The target is a Tox-MPTase4 domain-containing protein from Bacteria, and the binder is an antibody Fv made of a heavy and a light chain. The site poses a mixed chemical problem. Its helices crowd arginines and lysines around a few greasy and aromatic side chains, so a binder must answer a dense positive charge while also covering hydrophobic surface. Every structure below comes from a structure prediction model, and every verdict on binding from that model's scoring of the interface; nothing is measured.

Target sequence: MAAKGTTDFIEGRLGGVLYDTTKLGRLEGYLGRRGVTLQVGDEFLPLGKAGGFDAVNGRLALKSNPTEYEVWHELNHYIQYRKLGPEAYSAQGRIAKEQYVFDALENSPKRWGALTPEQRTHAVDYIYAVGGIR

Starting binder, the first reference: VH: EVQLVQSGAEVKKPGSSVKVSCKASGYSLNDDATNWVRQAPGQGLEWMGEILPEFDDTFYAQKFQGRVTITADKSTSTAYMELSSLRSEDTAVYYCARIENSDDRYGPFTYWGQGTTVTVSS VL: DIQMTQSPSSLSASVGDRVTITCRISENVMEYVAWYQQKPGKAPKLLIYAVDNLEDGVPSRFSGSGSGTDFTLTISSLQPEDFATYYCQHLYGLTYTFGQGTKLEIK

Predicted structure:
């Protein structure tokens, strides 16, 4: 198992609060009951990705030791998927999917306020880079 | 012991709204969904939606989208379901239900409130 | 859209009979199937979870079985208190659906 990326992931760019391990176990149960396999580990993701939601195969992947920001990002992809259903979700382009996630995060004073300045900057930069708006 | 206690019966006119409460007591149910189910007289069970306490997010069955609002207050362990633009066919018993906090149970509705009868008539 | 068909919709049986109620589901829902009993004027009561696991306090005459798309609730020796309506439910994926119910009358 190649474990490179855990240090890169945690150290440099985001600096936020790690998702609680007990909560991660409950998240696994929550997703599993809803047909989504939670995969936590660097081996489940391409190098350079912090997470992903695969609606077609019912998988939500996170790197080892994920931050709350990273968990909330991927979970909001799942929440949109659940609200729209498989066909409407798949009919969206990437911009619409990422826009939902950004809006859900920014419109939560509790969650937005809990991010580090670096994480908030990342969220804004990311949505613009994908082609969305603030 | 886990108990779900719902607010009392209501009689409503068409076009109005109803808000039913569901208070949990006993063992904590902090990390999983509260569900709402209704049953019209002589009919089967109909799932309406759920609220996810950790995320304060909701999901509604399509039939009720636009008319139902489900909320929760974690400080009082109380969930609420509000149904607007009531019609006579909304006459039903409304139940809250919660999943037991155990991964190996596959999410059955273990705990049910006693039900709240809502009658919609003029 | 997961479709659930519960059969029969009603049945009459005598005390001591073996009763079988079936639930056919249009997609594989894994092991996320539950069965409930509901008596008039009462909330549903969980009987069986995860296809074949008996909920605590439920008499051993109740059992569940099935796989894939076909699931069964069996009462091995019917008792007078088993007069009720029975529902299957899937709990997998995006929505949760109940079967339409089976009304069991004791003759």
């Amino acid at each position: 198992m190649a474990a490179k990326g855990t240090t890169d992931f945690i150290e440099g760019r985001l600096g936020g609060v790690l998702y609680d391990t007990t909560k991660l176990g409950r998240l696994e149960g929550y997703l599993g009951r809803r047909g989504v396999t939670l995969q936590v580990g660097d081996e489940f993701l391409p190098l350079g990705k912090a997470g992903g939601f695969d609606a077609v195969n019912g998988r939500l992947a996170l790197k080892s030791n994920p931050t709350e920001y990273e968990v909330w990002h991927e979970l909001n992809h799942y929440i949109q998927y659940r609200k729209l259903g498989p066909e409407a979700y798949s009919a969206q382009g990437r911009i619409a999917k990422e826009q939902y996630v950004f809006d859900a995060l920014e419109n939560s004073p509790k969650r937005w306020g809990a991010l580090t300045p670096e994480q908030r900057t990342h969220a804004v930069d990311y949505i613009y880079a994908v082609g969305g708006i603030r | 012991e886990v108990q779900l206690v719902q607010s009392g019966a209501e009689v409503k006119k068409p076009g109005s709204s109803v808000k039913v409460s569901c208070k949990a007591s006993g063992y904590s149910l902090n990390d999983d969904a509260t569900n709402w189910v209704r049953q019209a007289p002589g009919q089967g069970l109909e799932w309406m939606g759920e609220i996810l306490p950790e995320f304060d997010d909701t999901f509604y069955a399509q039939k009720f989208q636009g008319r139902v609002t489900i909320t929760a207050d974690k400080s009082t362990s109380t969930a609420y379901m509000e149904l607007s633009s009531l019609r006579s066919e909304d006459t039903a018993v409304y139940y809250c239900a919660r999943i037991e906090n155990s991964d190996d149970r596959y999410g059955p509705f273990t705990y049910w409130g006693q039900g709240t009868t809502v009658t919609v008539s003029s | 859209d997961i479709q659930m068909t519960q059969s029969p919709s009603s049945l009459s049986a005598s005390v001591g009979d073996r009763v079988t109620i079936t639930c056919r589901i249009s997609e594989n829902v894994m092991e996320y199937v539950a069965w409930y009993q509901q008596k008039p004027g009462k909330a549903p009561k969980l009987l069986i979870y995860a296809v074949d696991n008996l909920e605590d306090g439920v008499p051993s005459r109740f059992s569940g079985s099935g796989s894939g798309t076909d699931f069964t609730l069996t009462i091995s020796s019917l008792q007078p208190e088993d007069f009720a309506t029975y529902y299957c439910q899937h709990l997998y994926g995006l929505t949760y659906t109940f079967g339409q119910g089976t009304k069991l009358e004791i003759k």

Numbering runs sequentially along each chain. Each candidate is compared with the current reference, and replaces it only if it is predicted to be better.

### Candidate 1: heavy Thr58Ala, light Leu94Thr

Heavy Thr58, in CDR-H2, only grazes target Lys83. Light Leu94, in CDR-L3, lies against Tyr81, Arg82 and Pro86, and its backbone hydrogen-bonds to Arg82.

The predicted grip of the double variant on the target tightens greatly, and it becomes the reference. Light Thr94 still rests on Tyr81 and Arg82 but leaves Pro86, while heavy Ala58 touches as little as before. Elsewhere, heavy Glu50 gains a hydrogen bond to Tyr30, and heavy Phe55 reaches Tyr78. These small changes don't clearly explain so large a gain, nor show which mutation matters.

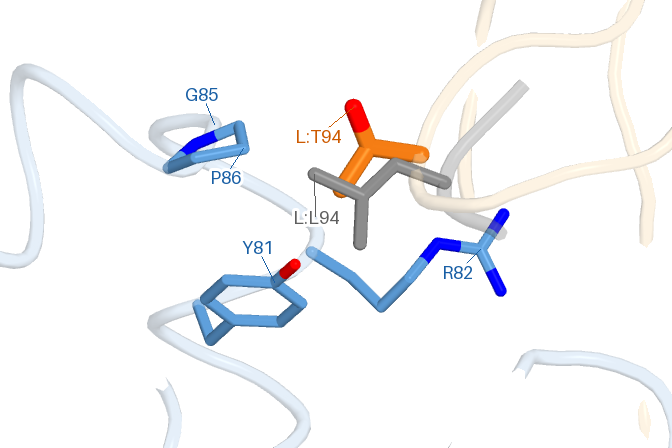
Light Leu94Thr, with the old side chain in gray, the new one in orange and target residues Tyr81, Arg82, Gly85 and Pro86 in blue. Dashes in these pictures mark polar contacts in a single prediction; the text follows the consensus of the predictions, so the two can differ.

### Candidate 2: heavy Phe55Tyr, Asp57Lys, Glu100Arg

In CDR-H2, heavy Phe55 nestles among target Leu27, Tyr30, Leu75, Tyr78 and Ile79, and heavy Asp57 forms a salt bridge with Lys83. Heavy Glu100, in CDR-H3, just reaches Arg33.

In this model, the triple mutation appears to leave the binder worse at binding the target, so the reference stays. Tyr55 now contacts Trp72, Leu75 and Arg111. Lys57 sits near Lys83, and Arg100 finds no steady partner. A likely reason is charge: two acids have become bases facing an already basic surface. Tyr55 can't be judged separately here.

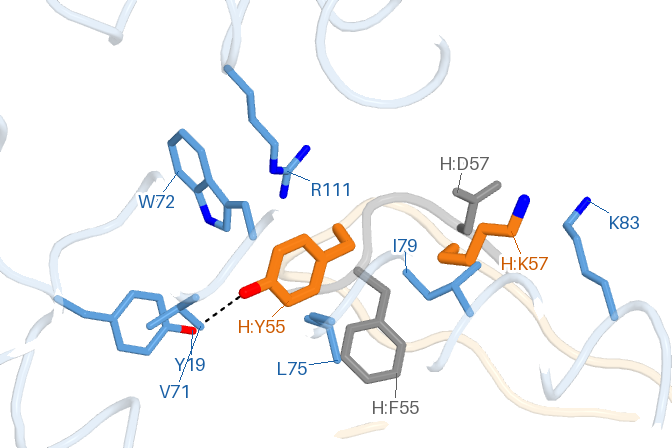
Heavy Phe55Tyr and Asp57Lys, near target residues Trp72, Leu75, Ile79, Lys83 and Arg111.

### Candidate 3: heavy Asp31Asn, Gly107Leu

Heavy Asp31, in CDR-H1, lightly touches target Arg26 and Arg33. Heavy Gly107, in CDR-H3, makes slight contact with Arg33.

Per the model, the pair probably impairs recognition of the target, and the reference is unchanged. Asn31 keeps only a faint contact with Arg26, and Leu107 gains nothing substantial. The neighboring heavy Asp32 also loses its salt bridge with Arg33. Asparagine is similar in size to aspartate but uncharged, so weaker attraction to the arginines may contribute.

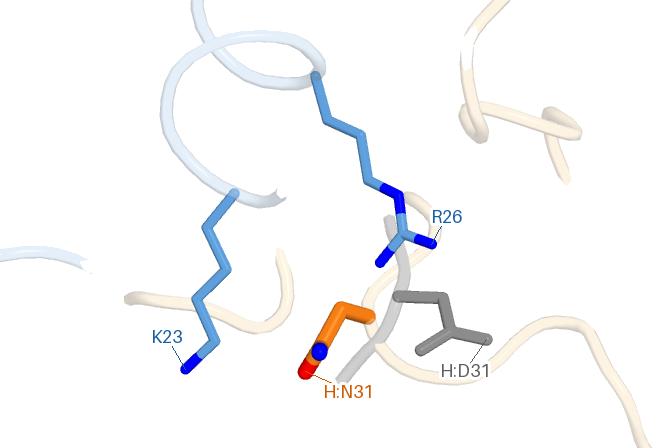
Heavy Asp31Asn, with the old binder laid onto the new pose, near target residues Lys23 and Arg26.

### Candidate 4: heavy Asp32Pro, Phe59Asp

Heavy Asp32, in CDR-H1, forms salt bridges with target Arg33 and Arg34. Heavy Phe59, in CDR-H2, covers Ile79, Arg82 and Lys83.

The predicted grip of this variant loosens, and the reference stays. The pose shifts. Pro32 merely skims Arg26, while Asp59 forms salt bridges with Arg34 and Arg82. Heavy Glu50 gives up Arg82 and Tyr30 but picks up Arg33. The new acid probably doesn't make up for the charge lost at 32 and the aromatic surface lost at 59.

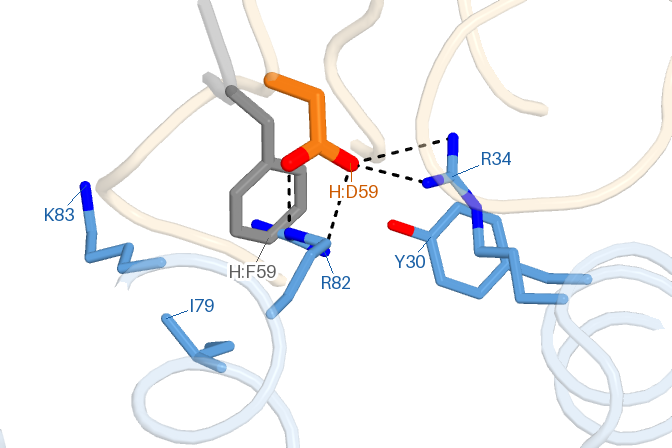
Heavy Phe59Asp, near target residues Tyr30, Arg34, Ile79, Arg82 and Lys83.

### Candidate 5: heavy Phe55Tyr, light Tyr92Phe

Heavy Phe55 still occupies its pocket of Leu27, Tyr30, Leu75, Tyr78 and Ile79. Light Tyr92, in CDR-L3, rests on target Gly35.

In this model, the pair appears to leave the binder worse at binding the target, so the reference remains. Tyr55 hydrogen-bonds to Asn76 and lies against Trp72, Leu75, Ile79 and Arg111, but leaves Leu27, Tyr30 and Tyr78. Light Phe92 keeps its place on Gly35. Lost hydrophobic contact at 55 may outweigh the new polar one, though the two mutations aren't separated.

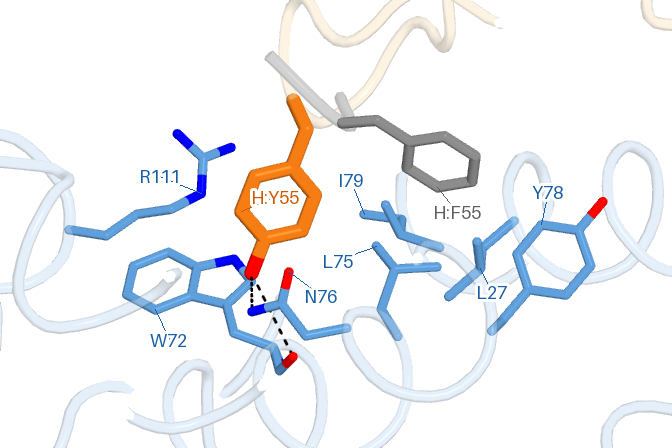
Heavy Phe55Tyr, near target residues Leu27, Trp72, Leu75, Asn76, Tyr78, Ile79 and Arg111.

### Candidate 6: heavy Phe55Tyr, Asp57Val

The same heavy Phe55 changes again, now together with heavy Asp57, which has its salt bridge with target Lys83.

Per the model, this pair probably enhances recognition of the target, and it becomes the reference. Tyr55 touches Leu27, Trp72 and Leu75. Val57 abandons Lys83 and rests on Ile79, a match of two hydrophobic side chains that may repay the lost salt bridge. Since Tyr55 also appears in weaker candidates, its partner mutations evidently matter.

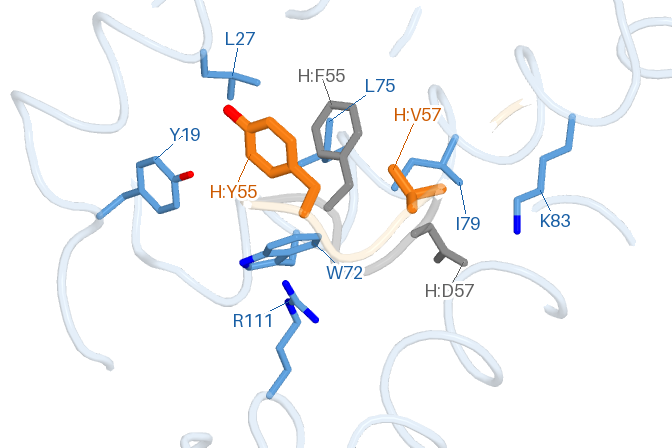
Heavy Phe55Tyr and Asp57Val, near target residues Tyr19, Leu27, Trp72, Leu75, Ile79, Lys83 and Arg111.

### Candidate 7: heavy Tyr55Arg, Asn101Tyr, Ser102Asn

Heavy Tyr55 contacts target Leu27, Trp72 and Leu75. In CDR-H3, heavy Asn101 hydrogen-bonds to Arg33, and heavy Ser102 grazes the same residue.

The predicted grip loosens severely, and the reference stays. The binder adopts a different pose: Arg55 lies by Arg34 and Gly35, Tyr101 takes up Tyr30, Leu75 and Ile79, and Asn102 has no steady contact. Placing an arginine beside a target arginine is probably unfavorable, though three mutations share the result.

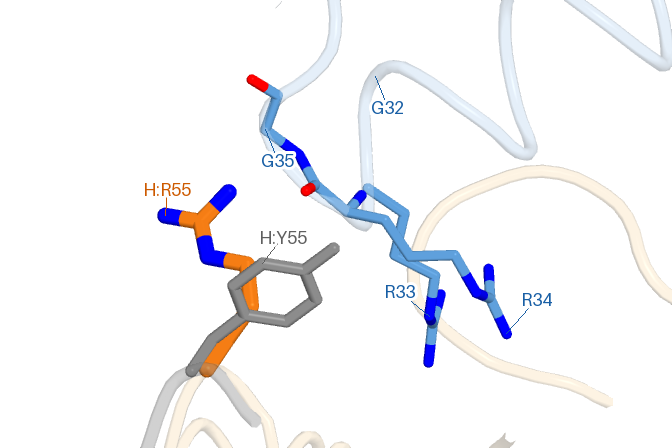
Heavy Tyr55Arg, with the old binder laid onto the new pose, near target residues Gly32, Arg33, Arg34 and Gly35.

### Candidate 8: heavy Glu100Ser, Asn101Leu, light Leu91Ser

Heavy Glu100 has no steady target contact, and heavy Asn101 hydrogen-bonds to target Arg33. Light Leu91, in CDR-L3, sits against Arg34.

In this model, the triple mutation appears to leave the binder better at binding the target, and it becomes the reference. The new side chains themselves do little: Ser100 touches nothing steadily, Leu101 skims Arg26, and light Ser91 skims Arg33. Nearby, however, light Gly93 gains a backbone-to-backbone hydrogen bond with Arg33, and light Tyr96 settles against Arg34. The improvement may come through this rearranged loop, but the contacts don't prove it.

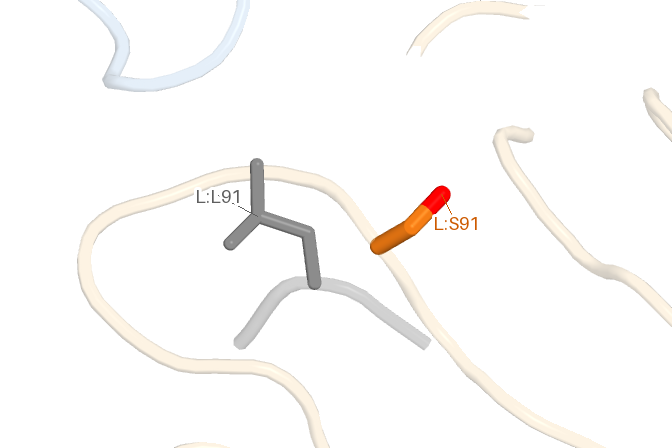
Light Leu91Ser, with the old binder laid onto the new pose and no target residue close enough to be drawn.

### Candidate 9: heavy Leu101Asn, light Tyr92Phe

Heavy Leu101 only skims target Arg26. Light Tyr92 lies against Arg33 and Gly35.

Per the model, the pair probably leaves recognition of the target about as it was, so the reference is kept. Asn101 has no steady contact, and light Phe92 holds Gly35 but releases Arg33. Heavy Ser102 now meets Arg26, and the backbone of heavy Asp104 hydrogen-bonds to Arg33. These gains may offset the loss.

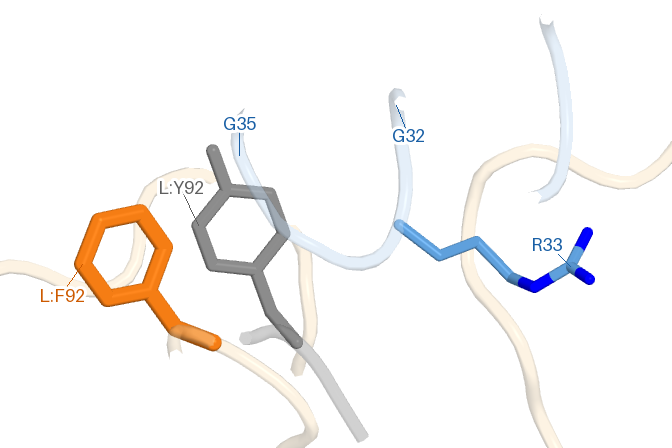
Light Tyr92Phe, near target residues Gly32, Arg33 and Gly35.

### Candidate 10: heavy Phe59Tyr, Ile99Gln

Heavy Phe59 spans target Ile79, Arg82 and Lys83. Heavy Ile99, in CDR-H3, has a slight contact with Arg33.

The predicted grip loosens severely, and the reference stays. The pose shifts, taking Tyr59 to Ala104, Asn107 and Ser108, with a hydrogen bond to Asn76. Gln99 only brushes Lys83. Heavy Glu50 loses Tyr30. The added polarity may favor this displaced arrangement, but the share of each mutation is unknown.

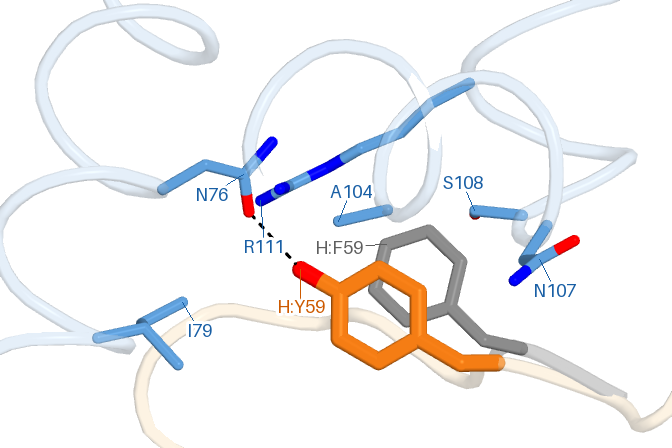
Heavy Phe59Tyr, with the old binder laid onto the new pose, near target residues Asn76, Ile79, Ala104, Asn107, Ser108 and Arg111.

### Candidate 11: heavy Glu54Leu, Tyr106Arg

Heavy Glu54, in CDR-H2, forms a salt bridge with target Lys23. Heavy Tyr106, in CDR-H3, lightly meets Arg33.

In this model, the pair appears to leave the binder far worse at binding the target; the reference is unchanged. Leu54 has only faint contact with Lys23 and Arg111, and Arg106 does no more than Tyr106 did. Light Gly93 also loses its hydrogen bond with Arg33. Leucine can't answer a lysine's charge, and a new arginine near Arg33 probably doesn't help.

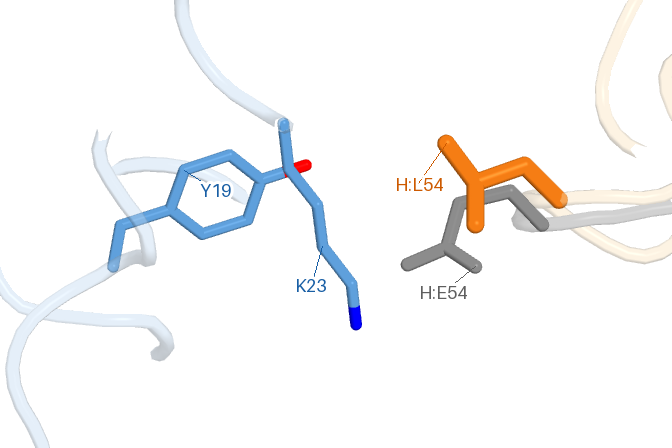
Heavy Glu54Leu, near target residues Tyr19 and Lys23.

### Candidate 12: heavy Phe59Thr, Leu101Phe, Gly107Phe

Heavy Phe59 again covers target Ile79, Arg82 and Lys83. Heavy Leu101 and Gly107 make only marginal contact, with Arg26 and Arg33 respectively.

Per the model, the triple mutation probably impairs recognition of the target badly, and the reference stays. The prediction settles on no reliable arrangement, so there are no new contacts to interpret. Threonine is smaller than phenylalanine and not aromatic, which may cost cover at 59, but the two added phenylalanines could matter as well.

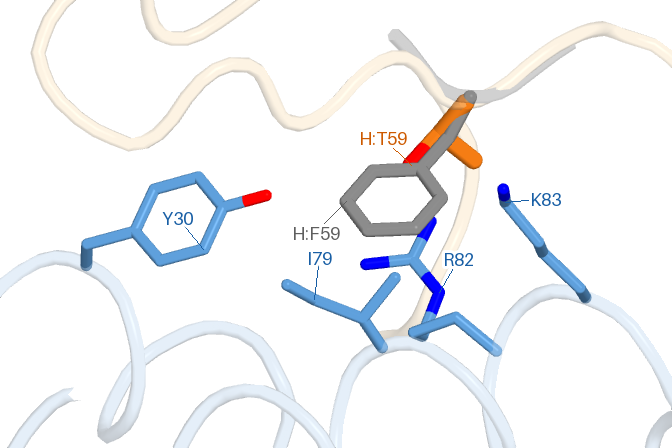
Heavy Phe59Thr, near target residues Tyr30, Ile79, Arg82 and Lys83.

### Candidate 13: heavy Glu50Ile, light Tyr96Ser

Heavy Glu50, in CDR-H2, forms salt bridges with target Arg34 and Arg82 and hydrogen-bonds to Tyr30. Light Tyr96, in CDR-L3, lies against Arg34 and hydrogen-bonds to it.

The predicted grip loosens severely, leaving the reference in place. Again the modelled pose is too uncertain to read contacts from. Isoleucine has no charge to offer two arginines, a probable part of the loss, while light Ser96 gives up an aromatic ring.

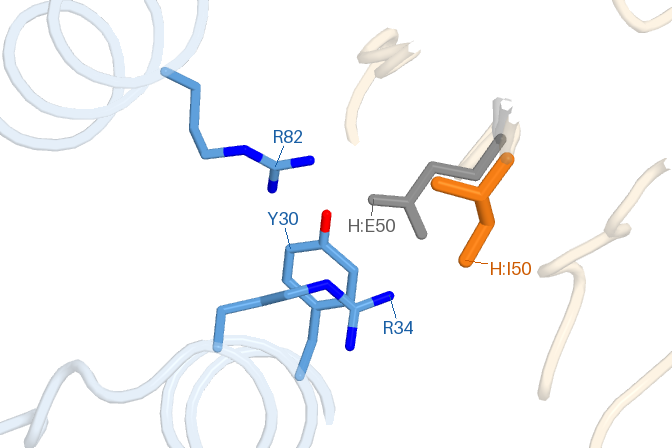
Heavy Glu50Ile, with the variant laid onto the earlier design's pose, near target residues Tyr30, Arg34 and Arg82.

### Candidate 14: heavy Glu50Arg, light Ser91Asp

Heavy Glu50 holds the same partners: target Arg34, Arg82 and Tyr30. Light Ser91 hardly meets Arg33.

In this model, the pair appears to leave the binder far worse at binding the target, and the reference stays. No dependable pose emerges. Arg50 would probably repel the arginines that Glu50 attracts; the separate effect of light Asp91 is unknown.

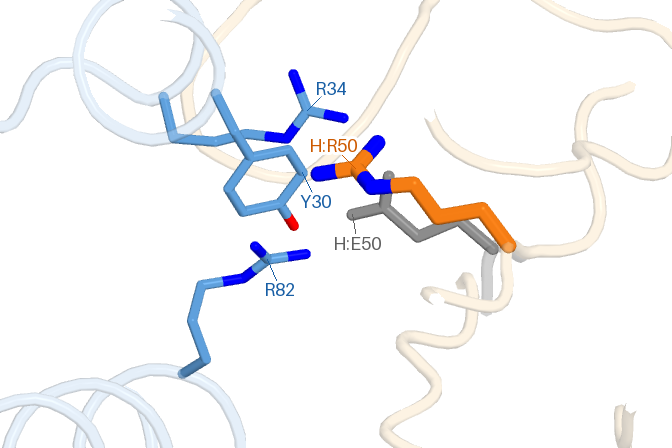
Heavy Glu50Arg, with the variant laid onto the earlier design's pose, near target residues Tyr30, Arg34 and Arg82.

### Candidate 15: heavy Phe59Ile, light Thr94Ser, Tyr96Ala

Heavy Phe59 covers target Ile79, Arg82 and Lys83. Light Thr94 rests on Arg82, with a backbone hydrogen bond to it, and light Tyr96 engages Arg34.

Per the model, the triple mutation probably impairs recognition of the target badly, so the reference is retained. Ile59 keeps only Arg82, light Ser94 keeps the backbone hydrogen bond, and light Ala96 has no steady contact. Heavy Glu50 loses its salt bridge with Arg82. Losing two aromatic side chains probably costs surface contact.

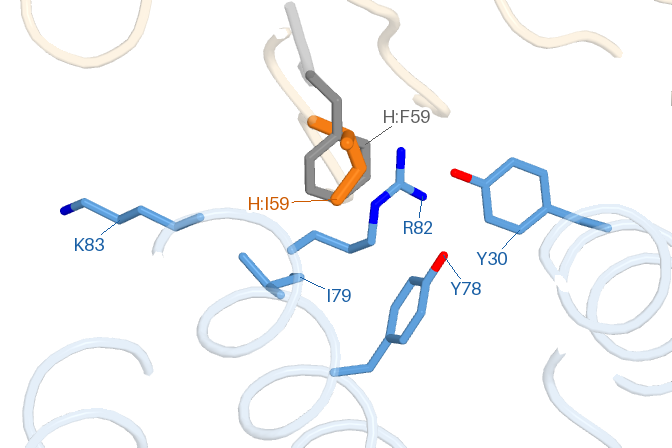
Heavy Phe59Ile, near target residues Tyr30, Tyr78, Ile79, Arg82 and Lys83.

### Candidate 16: heavy Leu52Tyr, Phe59Trp

Heavy Leu52, in CDR-H2, sits on target Tyr30, and heavy Phe59 on Ile79, Arg82 and Lys83.

The predicted grip loosens severely, and the reference stands. The pose shifts: Tyr52 stays on Tyr30, and Trp59 keeps Arg82 and Lys83 but not Ile79. Heavy Glu50 and Asp31 lose their packing against Tyr30 and Arg26. Both new side chains are larger, so crowding is a plausible cause.

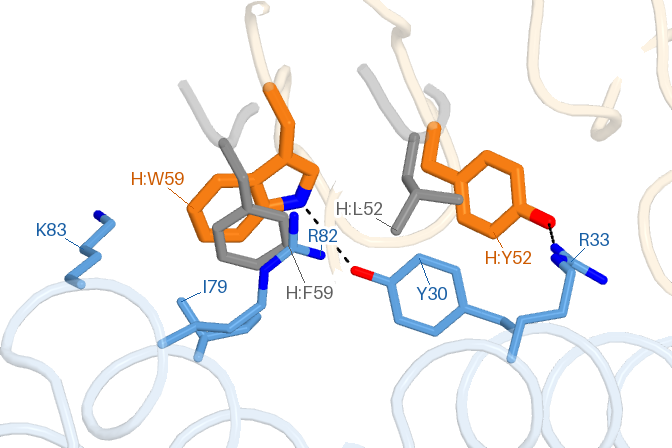
Heavy Leu52Tyr and Phe59Trp, near target residues Tyr30, Arg33, Ile79, Arg82 and Lys83.

### The best design and its lessons

The best design is the reference set by candidate 8, predicted to be far better than the starting binder. It carries heavy Phe55Tyr, Asp57Val, Thr58Ala, Glu100Ser and Asn101Leu, with light Leu91Ser and Leu94Thr.

Final binder: VH: EVQLVQSGAEVKKPGSSVKVSCKASGYSLNDDATNWVRQAPGQGLEWMGEILPEYDVAFYAQKFQGRVTITADKSTSTAYMELSSLRSEDTAVYYCARISLSDDRYGPFTYWGQGTTVTVSS VL: DIQMTQSPSSLSASVGDRVTITCRISENVMEYVAWYQQKPGKAPKLLIYAVDNLEDGVPSRFSGSGSGTDFTLTISSLQPEDFATYYCQHSYGTTYTFGQGTKLEIK

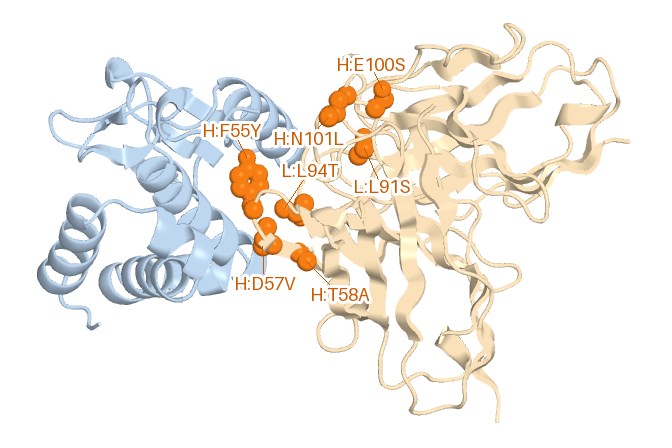
The whole final complex, with the target in pale blue, the binder in pale orange and the side chains that differ from the start as orange spheres.

The predictions favor a binder that meets this target's basic surface with acids. Heavy Glu50 faces Arg34 and Arg82, heavy Asp31 and Asp32 face Arg26 and Arg33, and heavy Glu54 faces Lys23. Every candidate that replaces one of these is predicted to be worse, though always alongside another mutation.

Between the charges, the site wants well-fitted hydrophobic and aromatic cover. Heavy Phe59 is the clearest case: Asp, Tyr, Thr, Ile and Trp all appear in weaker candidates, again never alone. Heavy 57 does well as valine on Ile79. Heavy 55 accepts tyrosine in the best design, but the same mutation also occurs in two weaker ones, so its value depends on its surroundings or remains unproven.

On the light chain, Tyr96 on Arg34 seems worth keeping, while Thr94 and the backbone of Gly93 help hold Arg82 and Arg33. Light 92 may tolerate either tyrosine or phenylalanine.

What to avoid, above all, is added positive charge: each candidate that brings in a lysine or arginine is predicted to be worse. Since no mutation was tried alone, these lessons are best treated as hypotheses to test one at a time.